The target was a DUF1795 domain-containing protein from Caulobacter: MPQDCRTAEFSFQAPDDWKDRRMIAWSAQPRPGQAVVPNILATYDRLPTDKTIEAFVDAQAADLARQAKKFTLIGRREVLVDGRRGLEILFRWDAGSGLLRQRQIYVPLDDGRLITLVNTALDSDFEAVDPLFLDMLGGFKWL

The starting design was an 89-residue minibinder: SRREATRAVIRQLYEVFRQLMGDKLAGLPEEEVVRRFKATLKSVLRRLPGVDAEDFDLVDDFSPDEPDGPADPNAVAGLSTALMNRLRQ

Here is the predicted structure of the unmutated complex.
């Protein structure tokens, strides 16, 4: 059975077992002396059927704590994204870019998909730009 | 040049890939690690706008033994985030 794959601009039919793996990115304007431009990334994937979102996110955070350079978990909390439940982690790590701070919000959908919303900036810039990130998250609307 | 800048980013992403994969690469020869990296990075690049055939060629040409200049931190941060999300399953 084909699935209806739809955006605001176009649609198509895909085989039922094909997966939605979209990535959507928005970036601030570059500024002099700012090595990493603050940005938002949204990704689509699937939550494994045998895991709760809590177990999935806790496993991801544990793996990062062992493996990611200079990793520090700053916070973990439940959040609402336009009324839909999500799980937020806030952390820092160094990809060779300078120390980054990231907020990742994992939002499971009823159809088994997982949307991850990611805010990224340099750790040193994050608190200054965070009101903008939070404002954009507060205005998020499901269509 | 754009080619040199892209090569530097790819090399830094290889380091990120090895870091994030960790123990999953244990016992693998470097040739196999490189092959998995290229496959993973191309999978990420296919989902991004603005990537052309030359970018895919530069990934295929990647060698861990060749020195490169400094990588653009902005490109590294963005692509490493995408790579992290791809590798989580």
């Amino acid at each position: 059975m084909p699935q209806d794959c739809r955006t605001a601009e176009f649609s198509f039919q895909a085989p039922d077992d094909w997966k939605d793996r979209r990535m959507i990115a928005w970036s601030a304007q570059p500024r002099p002396g700012q090595a990493v431009v603050p940005n938002i990334l949204a990704t689509y994937d699937r939550l494994p059927t045998d895991k709760t979102i809590e177990a999935f996110v806790d496993a991801q955070a544990a793996d990062l704590a062992r493996q990611a350079k200079k990793f520090t978990l700053i916070g973990r909390r439940e959040v609402l994204v336009d009324g839909r439940r999500g799980l937020e982690i806030l952390f820092r790590w160094d990809a060779g870019s300078g120390l980054l701070r990231q907020r990742q919000i994992y939002v499971p959908l009823d159809d088994g998909r997982l949307i991850t919303l990611v805010n990224t900036a340099l750790d040193s810039d994050f608190e200054a730009v965070d009101p903008l990130f939070l404002d954009m998250l507060g205005g998020f609307k499901w269509l | 040049s754009r080619r040199e800048a892209t090569r530097a980013v790819i090399r830094q992403l290889y380091e990120v890939f090895r870091q994030l994969m960790g123990d999953k690469l244990a016992g693998l020869p470097e040739e196999e690690v490189v092959r998995r990296f290229k496959a993973t990075l191309k999978s990420v690049l296919r989902r991004l706008p603005g990537v052309d055939a030359e970018d895919f060629d530069l990934v295929d040409d990647f060698s861990p033994d060749e020195p490169d200049g400094p990588a653009d931190p902005n490109a590294v941060a963005g692509l490493s985030t995408a790579l992290m999300n791809r590798l989580r399953q």

The site was a largely hydrophobic face of the target's strands, including Met23, Phe91, Trp93 and Leu100, bordered by loops and a helix. The binder laid helix 4 across it, with helices 1 and 2 reaching the edges. All structures and binding effects described here were computed predictions, not measurements.

The first candidate changed binder arginine 47 to alanine and proline 73 to threonine, and it ranked far lower than the start. Arg47 had hydrogen-bonded to the backbone of target Arg21, while Pro73 had rested against target Ala35 and Ser97. No reliable complex emerged, and neither replacement could be blamed alone.

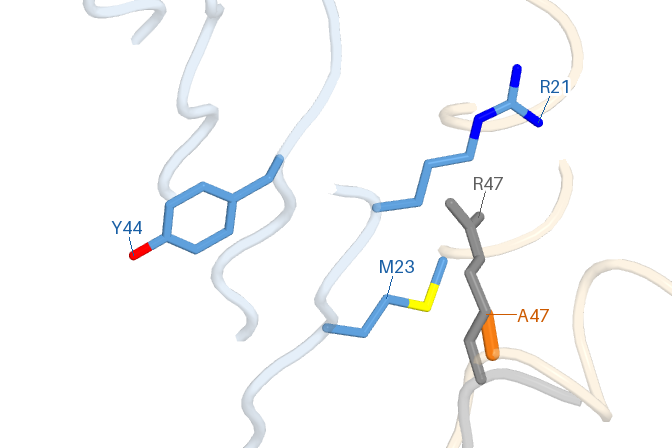
Arginine 47 to alanine, with the old side chain gray, the new one orange, and target Arg21, Met23 and Tyr44 blue. These views use one predicted model apiece and draw its polar contacts as dashes; the description keeps to bonds found in a majority of the models.

Changing glutamine 12 to isoleucine was predicted to impair binding severely. Gln12, on helix 1, had hydrogen-bonded to the backbone of target Ala95. Isoleucine's side chain cannot make that bond, a plausible reason why the binder's placement became uncertain.

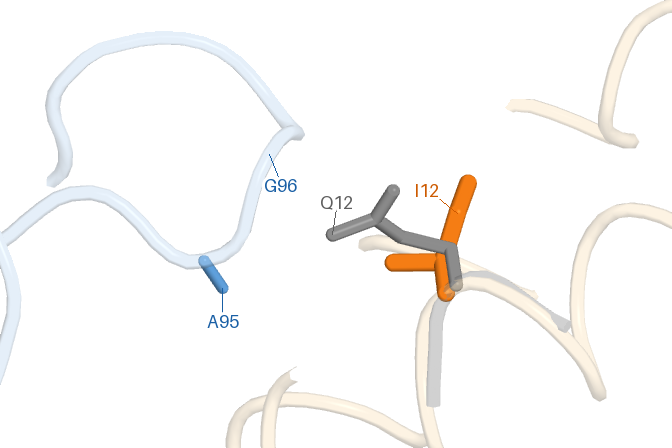
Glutamine 12 to isoleucine, beside target Ala95 and Gly96.

With arginine 47 to serine and arginine 86 to tryptophan, computed binding went up. Both arginines had sat near the positive charge of target Arg21. Ser47 kept contact with target Met23, while Trp86 lay against Arg21 and Met23 and made a backbone hydrogen bond to Arg21. Reduced repulsion and added packing probably helped, though the two replacements' contributions could not be separated. This became the working design.

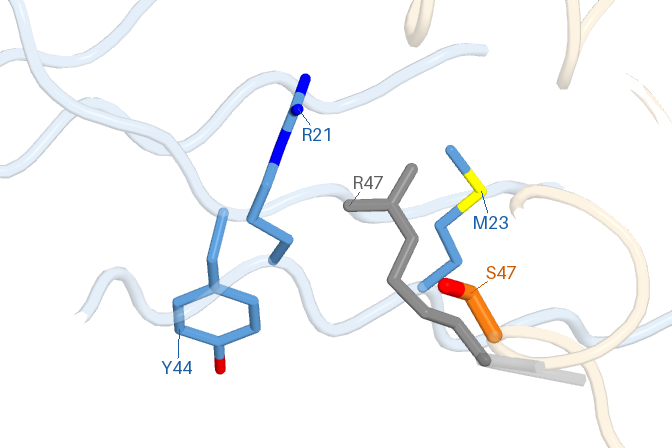
Arginine 47 to serine, near target Arg21, Met23 and Tyr44.

For glutamine 12 to arginine with asparagine 85 to aspartate, the predicted effect was strongly negative. Gln12 had bonded to target Ala95, and Asn85 to target Gln104. The new contacts could not be established, but losing the former bond or burying a charge against the strands may have been costly.

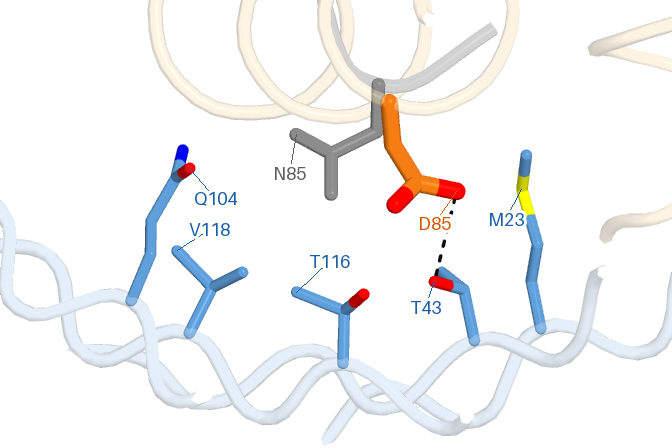
Asparagine 85 to aspartate, among target Thr43, Gln104 and Val118.

A candidate changing lysine 24 to serine ranked far lower. This binder loop residue had made no consistent contact with the target, and the candidate gave no dependable complex, so the contacts left the result unexplained.

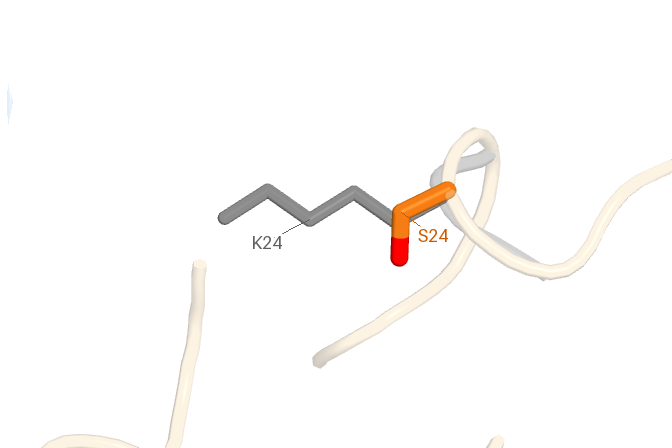
Lysine 24 to serine, with no target residue close enough to draw.

Valine 76 to leucine together with alanine 82 to valine was predicted to be very damaging. Val76 had fitted against target Ala95 and Ser97, and Ala82 against target Met23. Both replacements added bulk to helix 4, suggesting crowding, although no trustworthy structure was available to confirm it.

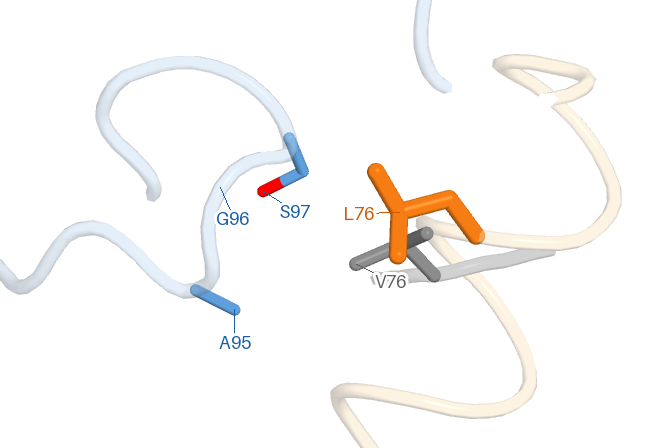
Valine 76 to leucine, beside target Ala95, Gly96 and Ser97.

After leucine 20 to alanine and valine 76 to phenylalanine, computed binding went down sharply. Leu20 had only grazed target Leu64, Gln67 and Trp93. The binder could not be placed reliably; perhaps the ring was too large for valine's space, or trimming Leu20 loosened helix 1.

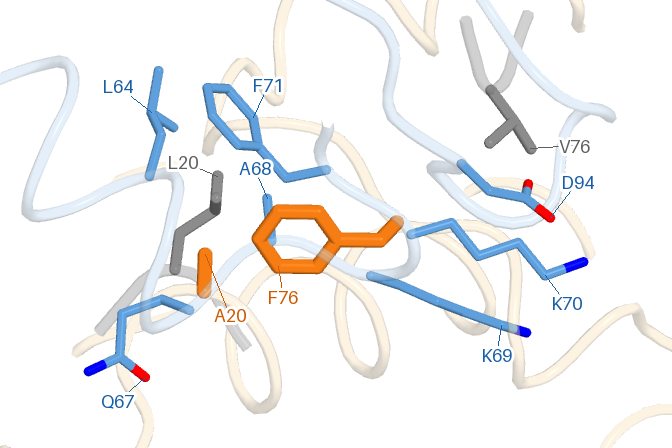
Valine 76 to phenylalanine and leucine 20 to alanine, with target Leu64, Gln67, Lys69 and Asp94.

The pairing of glutamine 19 to threonine and threonine 81 to leucine ranked far below the working design. Gln19 had made only glancing contacts around target Lys69, whereas Thr81 had hydrogen-bonded to target Gln102. Losing that hydroxyl may have mattered, but the new arrangement was too uncertain to tell.

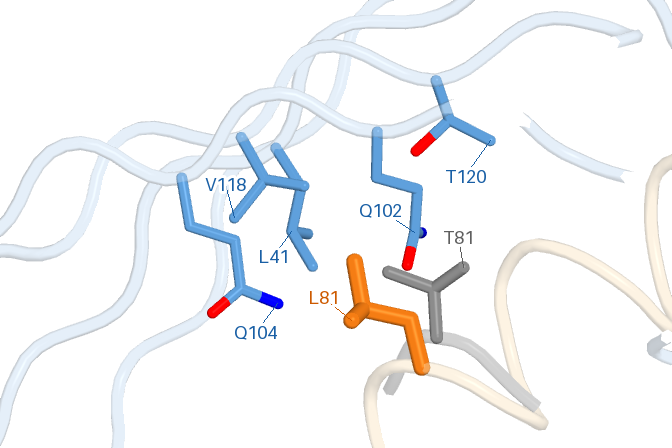
Threonine 81 to leucine, near target Leu41, Gln102 and Val118.

Glutamine 12 to tyrosine plus leucine 20 to threonine was predicted to impair binding greatly. No clear binding mode appeared. Tyrosine probably could not reproduce glutamine's bond to target Ala95, though the smaller, more polar Thr20 may also have contributed.

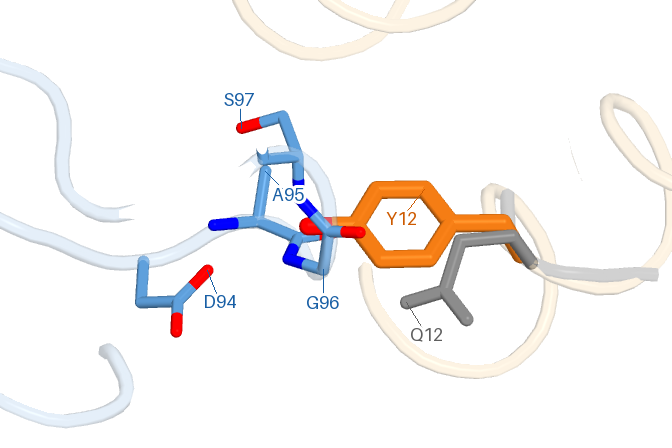
Glutamine 12 to tyrosine, alongside target Asp94 through Ser97.

A candidate carrying proline 73 to alanine and serine 80 to threonine ranked much lower. On helix 4, Pro73 had touched target Ala35 and Ser97, and Ser80 had lain against target Trp93. The new geometry was uncertain, but proline's rigidity may have been missed, or threonine's extra methyl may have crowded the tryptophan.

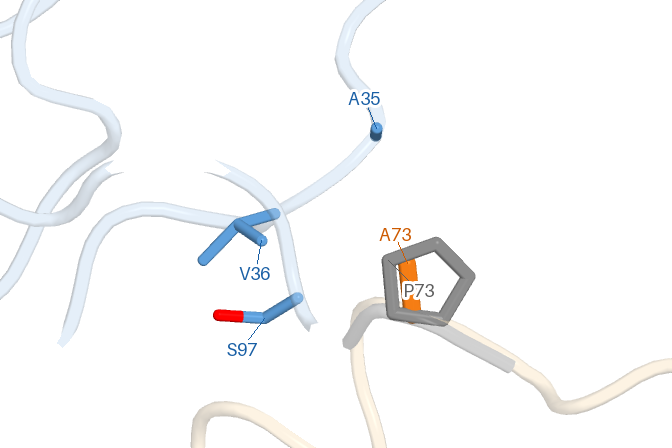
Proline 73 to alanine, near target Ala35, Val36 and Ser97.

Combining glycine 22 to tyrosine with threonine 81 to leucine had a large negative predicted effect. Gly22 had merely brushed target Gln67, and the new complex was unresolved. Suspicion again fell on removing Thr81's bond to target Gln102, but that replacement was never tested alone, and losing a flexible loop glycine can itself be costly.

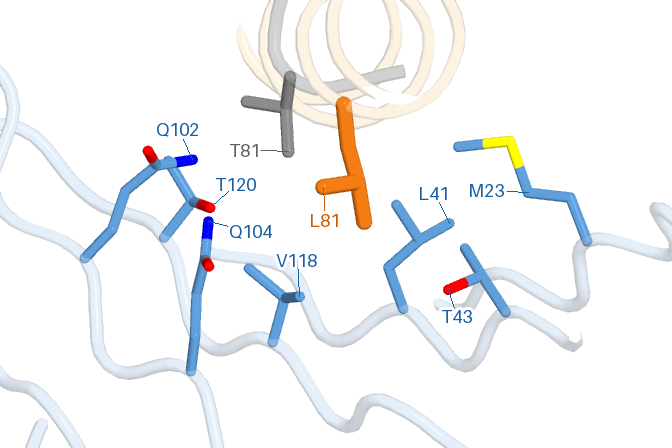
Threonine 81 to leucine, among target Leu41, Gln102, Gln104 and Val118.

Aspartate 23 to glutamate with glycine 78 to phenylalanine was predicted to improve binding greatly. Gly78, on helix 4, had lacked a lasting contact, whereas Phe78 reached target Ala25 and Leu41. In the loop, Asp23 had skimmed target Gln67, and Glu23 found no regular partner. Elsewhere, binder Asn85 gained a hydrogen bond to target Thr43, and Trp86 lost its bond to target Arg21. Covering a hydrophobic patch with the ring seemed the likeliest explanation, although it was not isolated. Both replacements entered the working design.

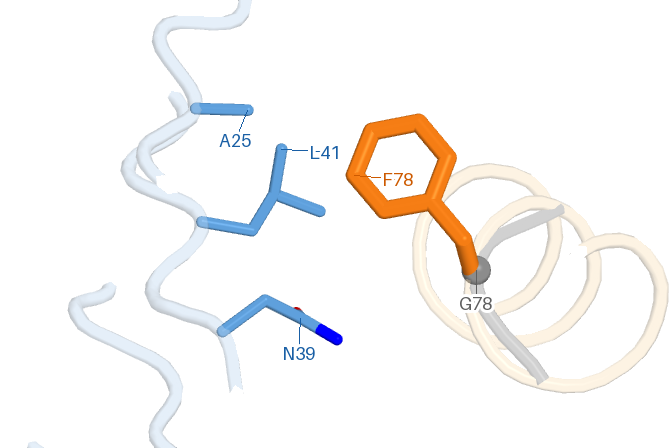
Glycine 78 to phenylalanine, beside target Ala25, Asn39 and Leu41.

Changing glutamine 19 to aspartate and leucine 45 to phenylalanine was predicted to be tolerated, with about the same rank. A salt bridge to target Lys69 replaced the hydrogen bond to its backbone, perhaps an even trade at the edge of the site. Position 45, on helix 2, made no persistent target contact with either side chain. Neither replacement was kept.

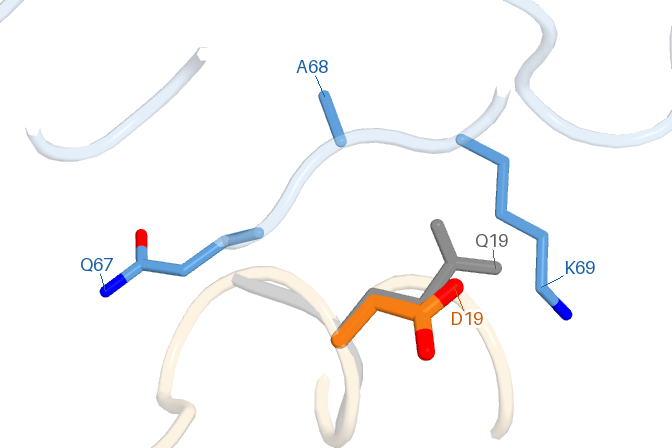
Glutamine 19 to aspartate, near target Gln67, Ala68 and Lys69.

With alanine 77 to valine alone, computed binding went down steeply. Valine touched the same target residues, Val36 and Leu100, but binder Pro73 lost its packing and Gln12 its bond to target Ala95. Two extra methyl groups probably wedged this end of helix 4 away, and new contacts with target Ala68 and Arg21 did not compensate.

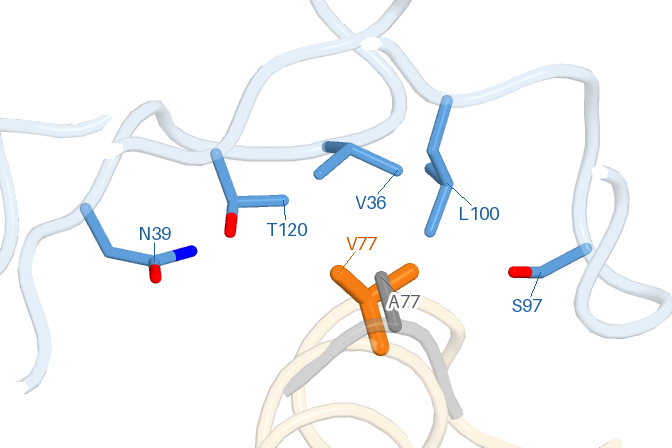
Alanine 77 to valine, among target Val36, Asn39 and Leu100.

Valine 16 to leucine plus glutamine 89 to leucine was predicted to be highly damaging. Leu16 still met target Trp93 but no longer Ala95. At the binder's terminus, Leu89 traded glutamine's hydrogen bond to target Asp45 for contacts with target Gln60 and Asp63. Despite a few gains elsewhere, binder Gln12, Gln19 and Ser47 all lost bonds to the target backbone, suggesting that the whole binder had shifted.

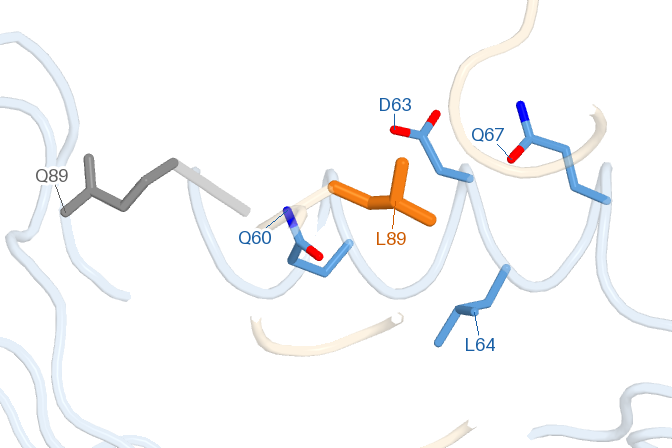
Glutamine 89 to leucine, near target Gln60, Asp63, Leu64 and Gln67.

The single replacement of asparagine 85 to leucine ranked higher. Asn85 had hydrogen-bonded to target Thr43, while Leu85 nestled against target Leu41, Thr43 and Val118. This mostly nonpolar part of the strands apparently favored hydrophobic packing over a polar bond, and leucine also suits a helix better. Leu85 joined the working design.

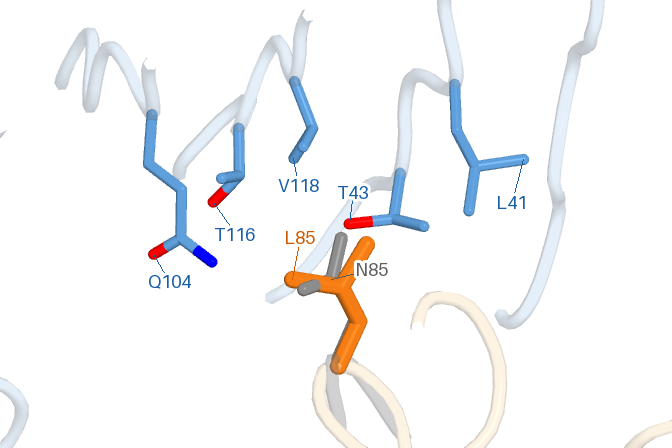
Asparagine 85 to leucine, among target Leu41, Thr43 and Val118.

For glutamine 12 to phenylalanine with leucine 85 to glutamine, the predicted effect was strongly negative. Phe12 touched target Gly96 but gave up the bond to Ala95. Gln85 hydrogen-bonded to target Thr43 and Gln104 while losing contact with Leu41. Either change could have hurt, since one removed a backbone bond and the other returned an amide to a hydrophobic patch.

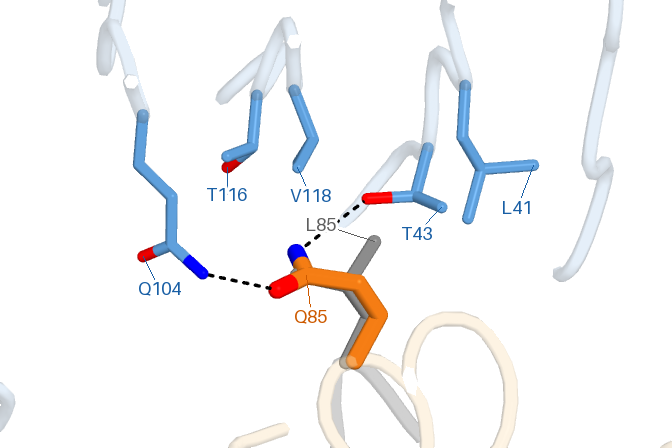
Leucine 85 to glutamine, with target Leu41, Thr43, Gln104 and Val118.

Valine 76 to tryptophan combined with phenylalanine 78 to tyrosine ranked far lower. No convincing complex was obtained. Tryptophan may have overfilled valine's place beside target Ala95 and Ser97, or tyrosine's hydroxyl may have been unwelcome near target Ala25 and Leu41.

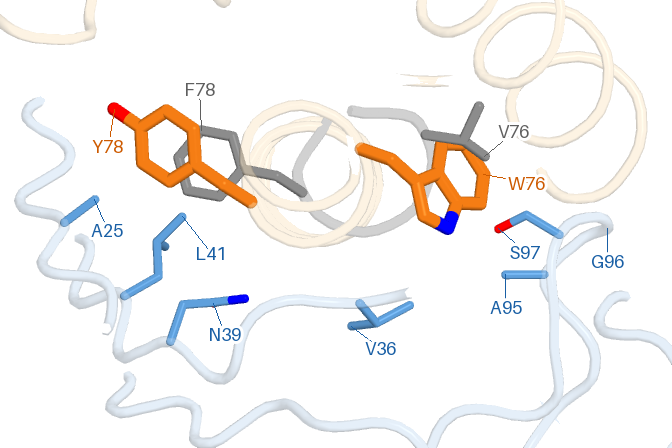
Valine 76 to tryptophan and phenylalanine 78 to tyrosine, with target Ala25, Leu41, Ala95 and Ser97.

Changing tryptophan 86 to phenylalanine left computed binding essentially unchanged. Both rings rested against target Arg21 and Met23, so the smaller one apparently sufficed. The working design retained tryptophan.

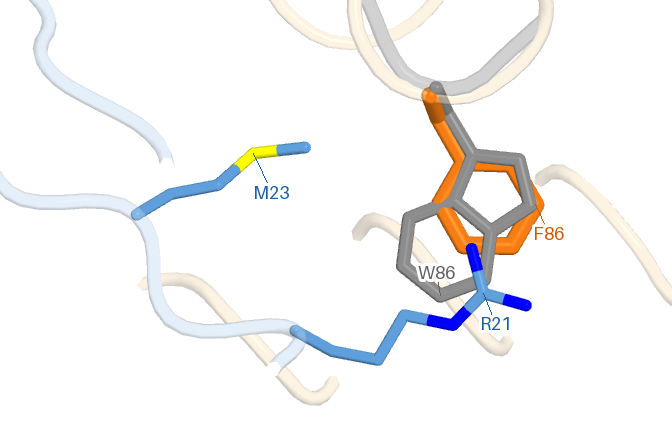
Tryptophan 86 to phenylalanine, beside target Arg21 and Met23.

The best design carried aspartate 23 to glutamate, arginine 47 to serine, glycine 78 to phenylalanine, asparagine 85 to leucine and arginine 86 to tryptophan. It ranked far higher than the start, with a confidently predicted interface, and had this sequence: SRREATRAVIRQLYEVFRQLMGEKLAGLPEEEVVRRFKATLKSVLRSLPGVDAEDFDLVDDFSPDEPDGPADPNAVAFLSTALMLWLRQ

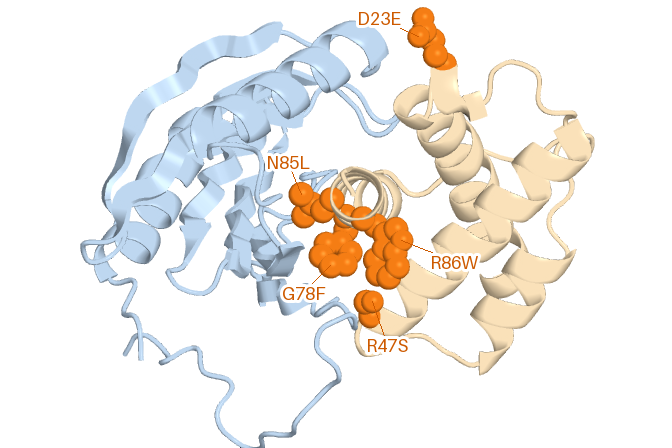
The final complex, with the target pale blue, the binder pale orange, and the side chains that differ from the start as orange spheres.

Overall, the predictions favored a binder whose helix 4 covered the target's strands with hydrophobic side chains: phenylalanine at 78, leucine at 85, and the unvaried Met84 against target Phe91 and Trp93. Near target Arg21, they preferred serine at 47 and an aromatic ring at 86 to a pair of arginines. They also favored keeping the hydrogen bond from Gln12 to target Ala95 and, less certainly, that from Thr81 to target Gln102.

The predictions argued against enlarging binder Ala77, making position 85 polar or charged, and changing Lys24 to serine, despite its lack of contacts. Every candidate with a larger side chain at 76 also ranked far lower, though each carried a second replacement. Added bulk seemed to pay where the target's hydrophobic surface lay uncovered, and to cost where a small residue already fitted.